# Nanobody substitutions against a Lentisphaerota glutaredoxin family protein

Target, a glutaredoxin family protein from Lentisphaerota (possibly one domain of it): MLHVYGMKECPHCRNAIKWLDDHKVPYVYLEVADQPEPIVKKLIEVNGGTDWVVPTFEFIGKWIPGEVFDPVKFEERLILIGAYTNRR

Starting nanobody, numbered sequentially along the chain: QVQLVESGGGLVQAGGSLRLSCAASGFTFRPLRYAWYRQAPGKEREWVAAIRWSGGSTKYADSVKGRFTISRDNAKNTVYLQMNSLKPEDTAVYYCYVRSVSKYWGQGTQVTVSA

In silico complex, binder last:
């Protein structure tokens, strides 16, 4: 299941979650402030090492780093990591 | 290097108020959560209140609910504890706690509540 690391007050997190809901992609929302140290370190690593970024996504060990929400880019990345299949 | 500088402690009569501050600096990575703990002589350190860095959600120990308020100013990396209706049982050294990737503690500030 897709893991969404986020903050509830983050607009990009809300946009990504709305997209996932609209496309019926199952996910688990994970509040970054509640994550253990190894996970926060991983979030920093996948985002280039400066700091953690939200939203950040993980599916079966494959990661999508955080950036400004773009629905076309987001769909492409989810397909690439195997979290979404566009069969239309 | 990370520094936590606590202030606002002191001596106050029962029923009085104090406001504690903790200024945090030197973090490489943004804080995730702030908290206050306290330790009375001969007792273990106990959690008092916590606040998330983002969203500002708060939690309180039952012994302080309705009397203490935790808040923060993210632009200043500062967390506060407003303590009202103080009781002699609130007498303790109060410690600032900041969770970033790692956990950090302040040096403590003494709060003494006289009858």
């Amino acid at each position: 299941m897709l893991h969404v690391y986020g903050m509830k007050e983050c607009p990009h997190c809300r946009n990504a979650i709305k997209w996932l809901d609209d496309h019926k992609v199952p996910y688990v929302y994970l509040e970054v402030a509640d994550q253990p140290e190894p996970i926060v370190k991983k979030l920093i690593e996948v985002n280039g090492g400066t700091d953690w970024v939200v939203p950040t996504f993980e599916f079966i060990g494959k990661w999508i780093p955080g950036e400004v929400f773009d629905p076309v880019k987001f769909e492409e990345r989810l397909i690439l990591i195997g979290a979404y299949t566009n069969r239309r | 290097q990370v520094q936590l500088v606590e202030s606002g402690g002191g001596l106050v009569q029962a029923g009085g108020s104090l406001r504690l501050s903790c200024a945090a600096s030197g973090f490489t990575f943004r804080p995730l959560r702030y908290a206050w703990y306290r330790q009375a002589p001969g007792k273990e350190r106990e959690w008092v209140a916590a606040i998330r860095w983002s969203g500002g959600s708060t939690k309180y120990a039952d012994s302080v609910k309705g009397r203490f308020t935790i808040s923060r100013d993210n632009a200043k990396n500062t967390v506060y504890l407003q303590m009202n209706s103080l009781k002699p049982e609130d007498t303790a050294v109060y410690y600032c706690y900041v969770r970033s990737v790692s956990k950090y503690w302040g040096q403590g500030t003494q709060v003494t509540v006289s009858a």

All structures and changes in binding described here were computed, and none was checked by experiment.

## Around the target's A33 and D34

The first variant carried R33I in CDR1, which was predicted to hurt binding severely. The nanobody's R33 had formed a salt bridge with the target's D34 and a hydrogen bond to the backbone of its A33. An isoleucine side chain can do neither, which may be why the variant could not be placed reliably on the target.

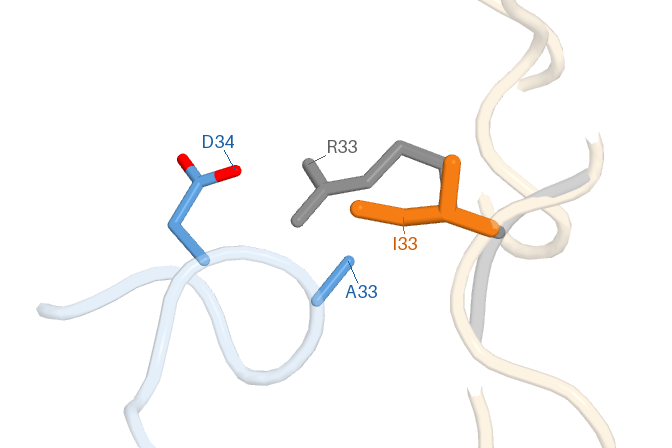
R33I overlaid on the earlier pose near the target's A33 and D34, with the old side chain gray, the new one orange and target residues blue. Dashes in these pictures mark polar contacts in a single prediction; the text follows the consensus of the predictions, so the two can differ.

R52D in CDR2 made for a better predicted binder and was carried forward. The arginine had rested against the target's E31 and A33 and paired with D34, whereas the aspartate put a negative charge near E31. That local exchange does not explain the gain. Elsewhere, the nanobody's S54 lost touch with the target's M7, but its R33 settled against the target's A33 and its R99 gained a hydrogen bond to that residue's backbone, which may have compensated.

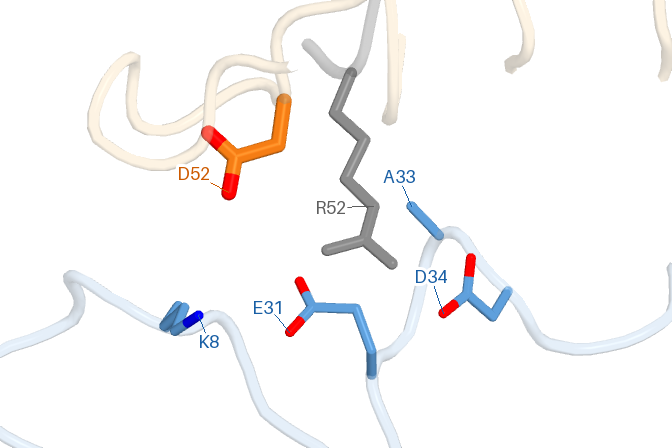
R52D with the target's K8, E31, A33 and D34.

After S57N in CDR2, the predicted affinity was much lower, and no dependable pose emerged. The serine had only grazed the target's K8 and E9, so its contacts offer little explanation for so large a loss.

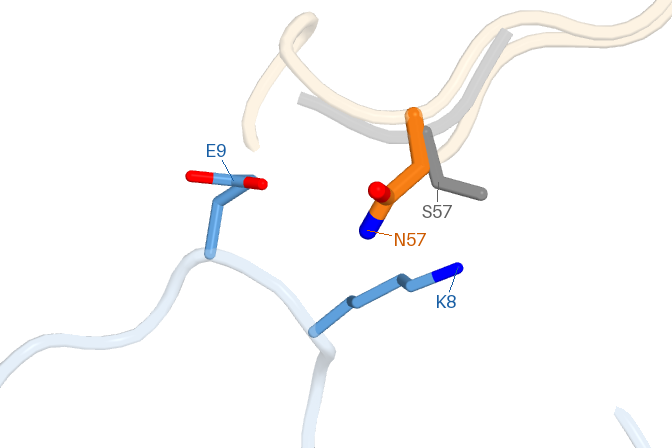
S57N overlaid on the earlier pose beside the target's K8 and E9.

Next came R99A in CDR3, which was expected to weaken binding greatly. The arginine had hydrogen-bonded to the target's backbone at A33 and Q35. Alanine has neither the reach nor the side-chain donors for this, a likely reason the model found no convincing arrangement. The R52D variant remained the best design so far.

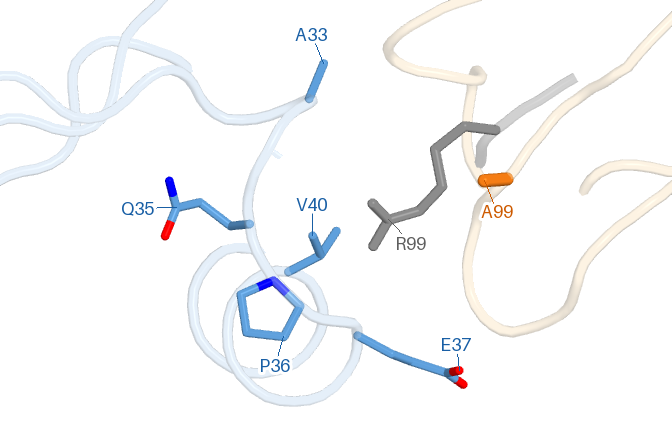
R99A overlaid on the earlier pose near the target's A33, Q35, P36, E37 and V40.

## The target's W52 and the surrounding surface

Together, F29Y and L32I in CDR1 made for a stronger predicted binder, and both were kept. Y29 lay against the target's I44, T50 and D51, as the phenylalanine had, and I32 kept leucine's contacts with the target's V32, A33, V40 and W52. With the partners unchanged, a subtly better fit is plausible, but the gain cannot be assigned to either substitution.

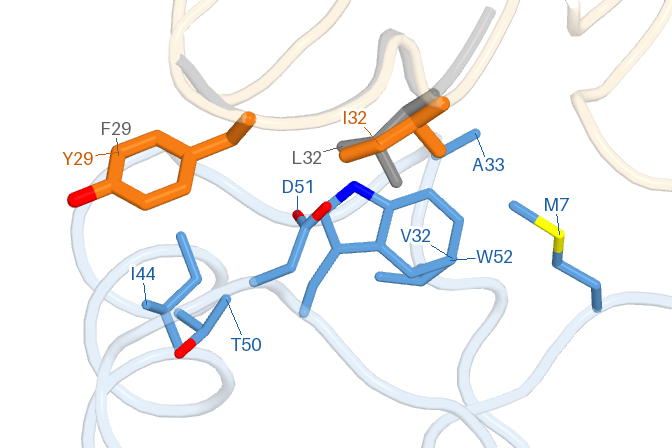
F29Y and L32I with the target's V32, A33, I44, T50, D51 and W52.

With S57Q and R99Q added to that design, the modelled affinity was lower. The nanobody's S57 by now rested on the target's K8, and Q57 kept this contact while also touching and hydrogen-bonding to E31. The shorter, neutral Q99 held the hydrogen bond to the target's A33 backbone but lost the one to Q35. That loss may have outweighed the new bond, though the substitutions were not tested separately.

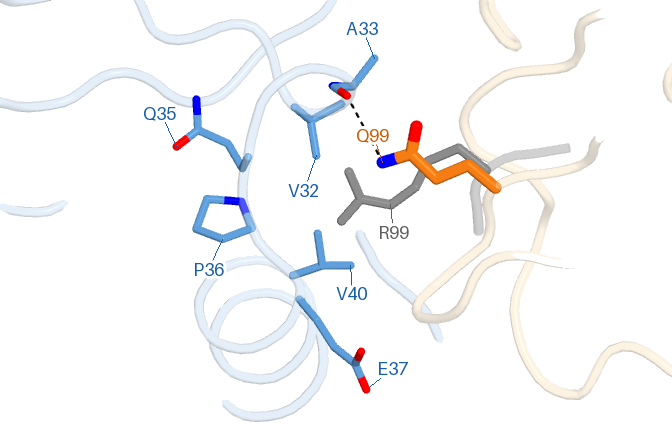
R99Q with the target's V32, A33, Q35, P36, E37 and V40.

The following variant, I32M, was predicted to harm binding badly. Methionine still touched the target's W52 but left V32, A33 and V40 for M7. The pose shifted, and the nanobody's D52 no longer sat near the target's E31. Since methionine is also hydrophobic, the result suggested that this patch needs the compact, branched shape of leucine or isoleucine.

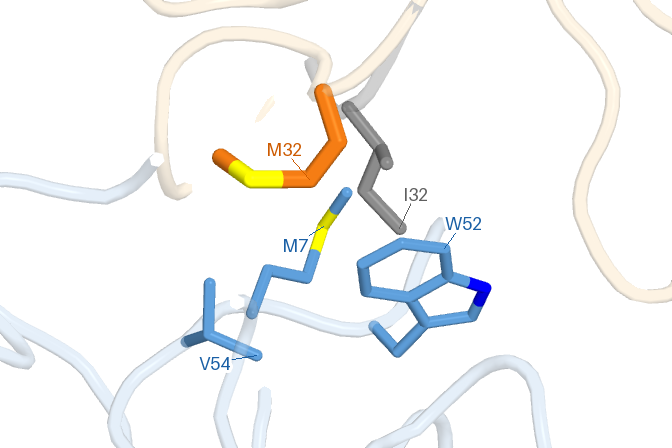
I32M near the target's M7, W52 and V54, with the old binder overlaid on the new pose.

R30D in CDR1 with D52N in CDR2 made for a far worse predicted binder, whose position on the target was uncertain. The nanobody's R30 had lain against the target's D51 and W52, hydrogen-bonded to them through its backbone, formed a salt bridge with D51 and bonded to the backbone of W52. Aspartate there would be expected to repel D51. The nanobody's D52 had been touching the target's M7, and asparagine would remove its like charge near E31. The reversal at position 30 thus seemed the likelier cause, although it was not isolated.

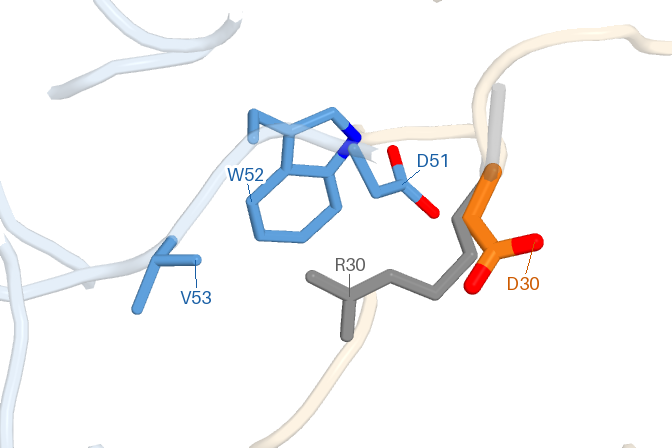
R30D overlaid on the earlier pose beside the target's D51, W52 and V53.

After I32T and R99S together, the computed affinity was far lower, and the model could not settle on a complex. Threonine offered less hydrophobic surface to the target's V32, A33, V40 and W52, while serine was probably too short to reach the backbone at A33 and Q35. Either could have contributed.

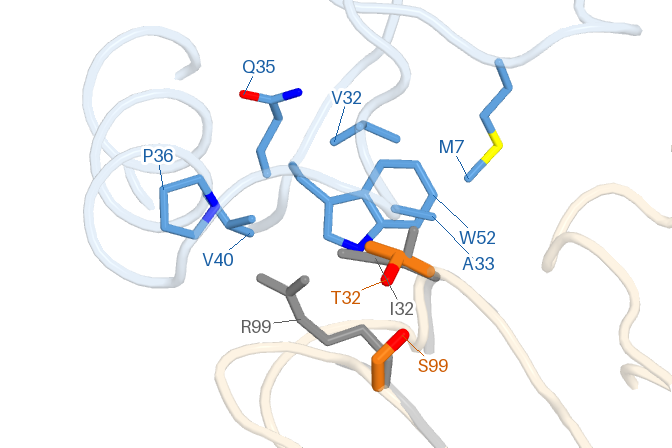
I32T and R99S overlaid on the earlier pose near the target's V32, A33, Q35, V40 and W52.

## Contacts across the three loops

Another variant paired W53V in CDR2 with V101Y in CDR3, and was predicted to impair binding heavily. The nanobody's W53 had covered the target's M7 and W52, and its V101 had nestled against the target's E37 and K41. Valine might leave a gap at the former site and tyrosine might crowd the latter, but without a trustworthy pose these effects could not be separated.

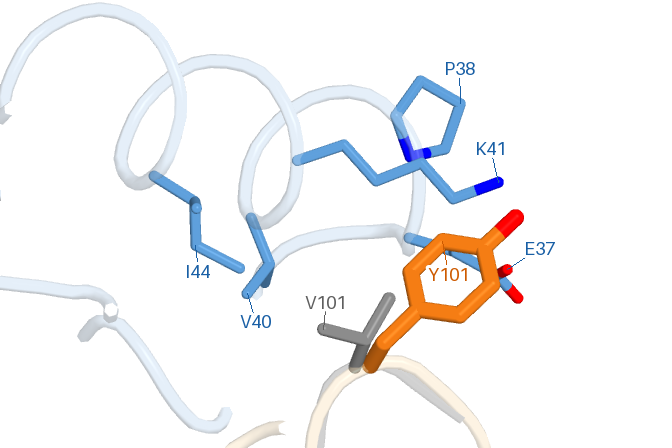
V101Y overlaid on the earlier pose near the target's E37, V40, K41 and I44.

Y29L made for a much poorer predicted binder, with no well-defined placement. Both phenylalanine and tyrosine had spanned the target's I44, T50 and D51. Leucine is hydrophobic but lacks their broad, flat face, so the ring itself appeared to matter.

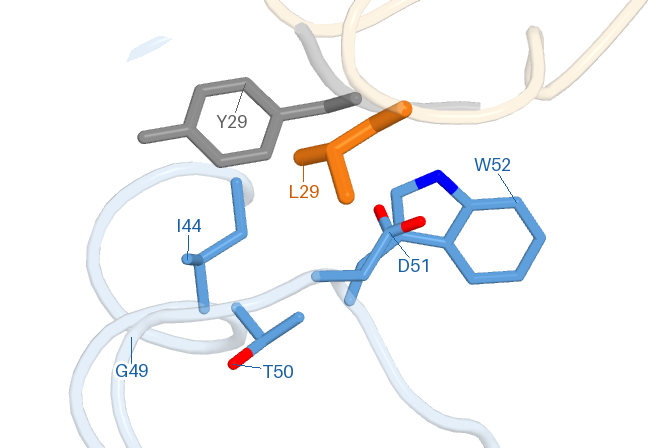
Y29L overlaid on the earlier pose near the target's I44, T50, D51 and W52.

Following D52P and S57T, both in CDR2, the expected affinity fell sharply. Proline only brushed the target's M7, which aspartate had leaned on, and threonine exchanged serine's contact with the target's K8 for a hydrogen bond to E9. The nanobody's W53 also lost its hold on the target's M7 and W52. Proline restricts the backbone and may have reshaped the loop, but threonine could share responsibility.

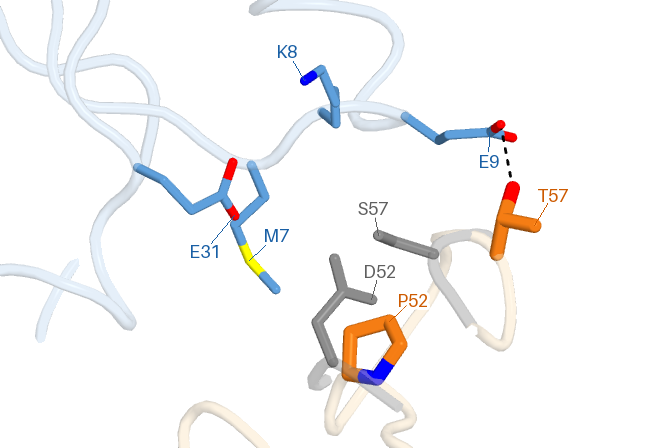
D52P and S57T with the target's M7, K8, E9 and E31.

Then came T28I with R33G in CDR1, a pair predicted to damage binding severely, leaving no credible pose. The nanobody's T28 had made only marginal contact with the target's T50, whereas R33 had lain on the target's A33 and paired with D34. Glycine removes that side chain entirely. This agreed with R33I, though a contribution from T28I could not be excluded.

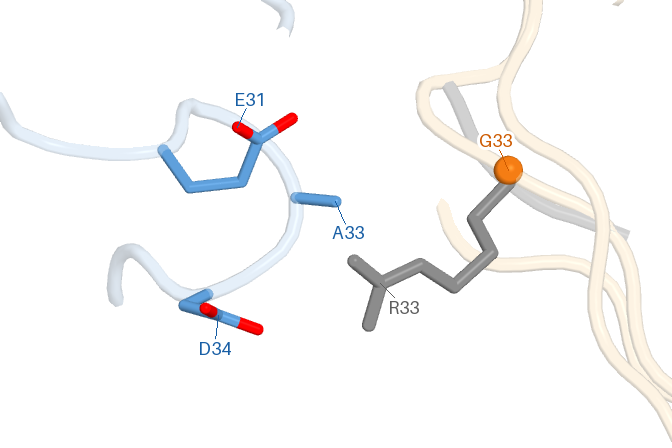
R33G overlaid on the earlier pose near the target's E31, A33 and D34.

Y29E made for a far weaker binder in the model, which could not position it with confidence. Glutamate removed the ring that had covered the target's I44, T50 and D51, and would bring a negative charge near D51. As leucine had also fared badly, losing the ring may have been enough.

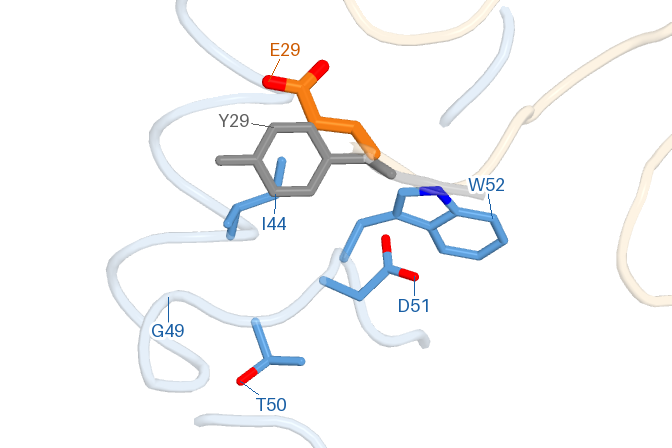
Y29E overlaid on the earlier pose near the target's I44, T50, D51 and W52.

After V101E, the predicted affinity was again much lower and the binding mode unresolved. Valine had touched the target's E37 and K41, whose side chains have nonpolar stems. Glutamate might in principle pair with K41, but repulsion from E37 and the loss of a compact nonpolar contact may have counted for more.

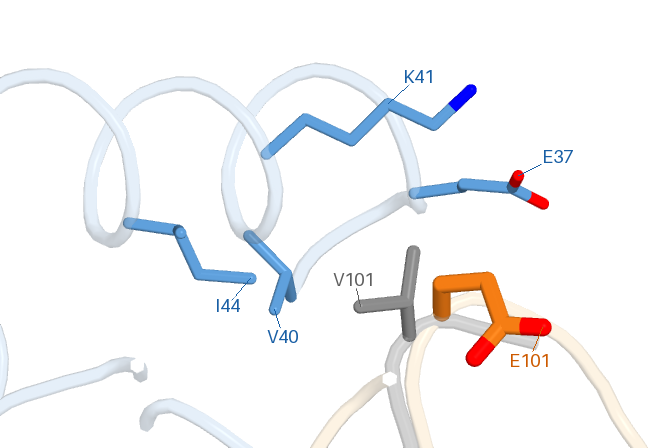
V101E overlaid on the earlier pose near the target's E37, V40, K41 and I44.

I32T on its own was predicted to hurt binding. Threonine kept the target's A33 and W52 but lost V32 and V40, as might be expected of a smaller, more polar side chain. The nanobody's R33 gained a hydrogen bond to the target's A33 backbone and its S54 met the target's E9, but these evidently did not compensate. The loss was milder than with I32T and R99S together, suggesting that R99S had added to the damage there.

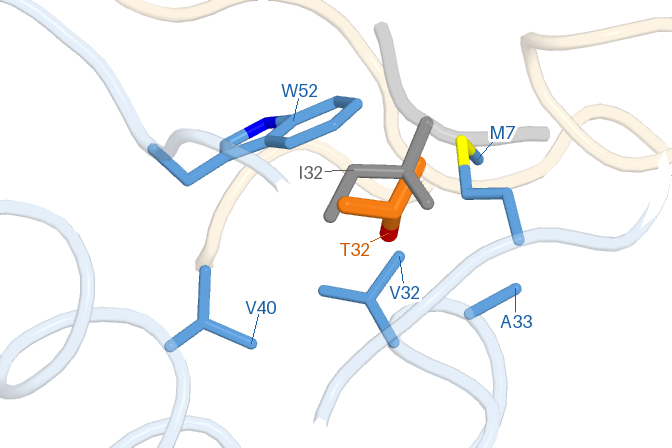
I32T with the target's M7, V32, A33, V40 and W52.

## The interface as a whole

The best design overall carried F29Y, L32I and R52D. It was predicted to bind far better than the starting nanobody, with moderate confidence in the modelled interface.

Final sequence: QVQLVESGGGLVQAGGSLRLSCAASGFTYRPIRYAWYRQAPGKEREWVAAIDWSGGSTKYADSVKGRFTISRDNAKNTVYLQMNSLKPEDTAVYYCYVRSVSKYWGQGTQVTVSA

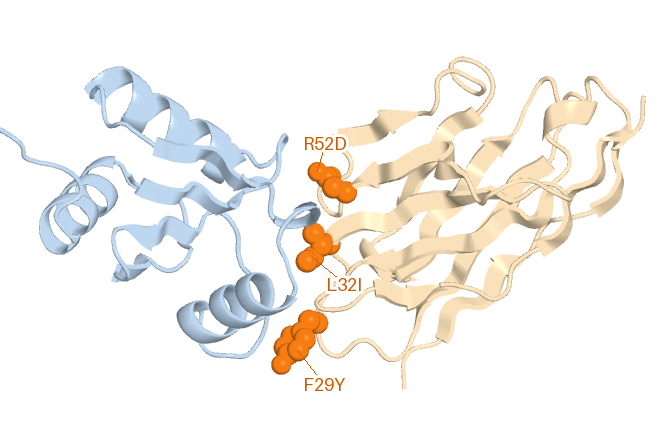
The final complex, with the target pale blue, the nanobody pale orange and the side chains that differ from the start as orange spheres.

In CDR1, the predictions favored an aromatic ring at position 29 over the target's I44, T50 and D51, and a branched hydrophobic residue at 32 against its V32, A33, V40 and W52. They favored keeping the nanobody's R33 opposite the target's D34, and R99 in CDR3 for the target's backbone at A33 and Q35.

In CDR2, aspartate was preferred to arginine at 52 despite the target's nearby E31, and no variant that replaced S57 did better. A small nonpolar residue suited 101, beside the target's E37 and K41. The nanobody's R30, paired with the target's D51, and its W53, on the target's M7 and W52, also looked worth keeping, though each was changed only alongside another residue.

The predictions argued against losing the ring at 29, putting methionine or threonine at 32, replacing the arginines at 33 and 99 with shorter neutral residues, and placing acidic side chains at 29, 101 or probably 30, close to the target's own acidic groups.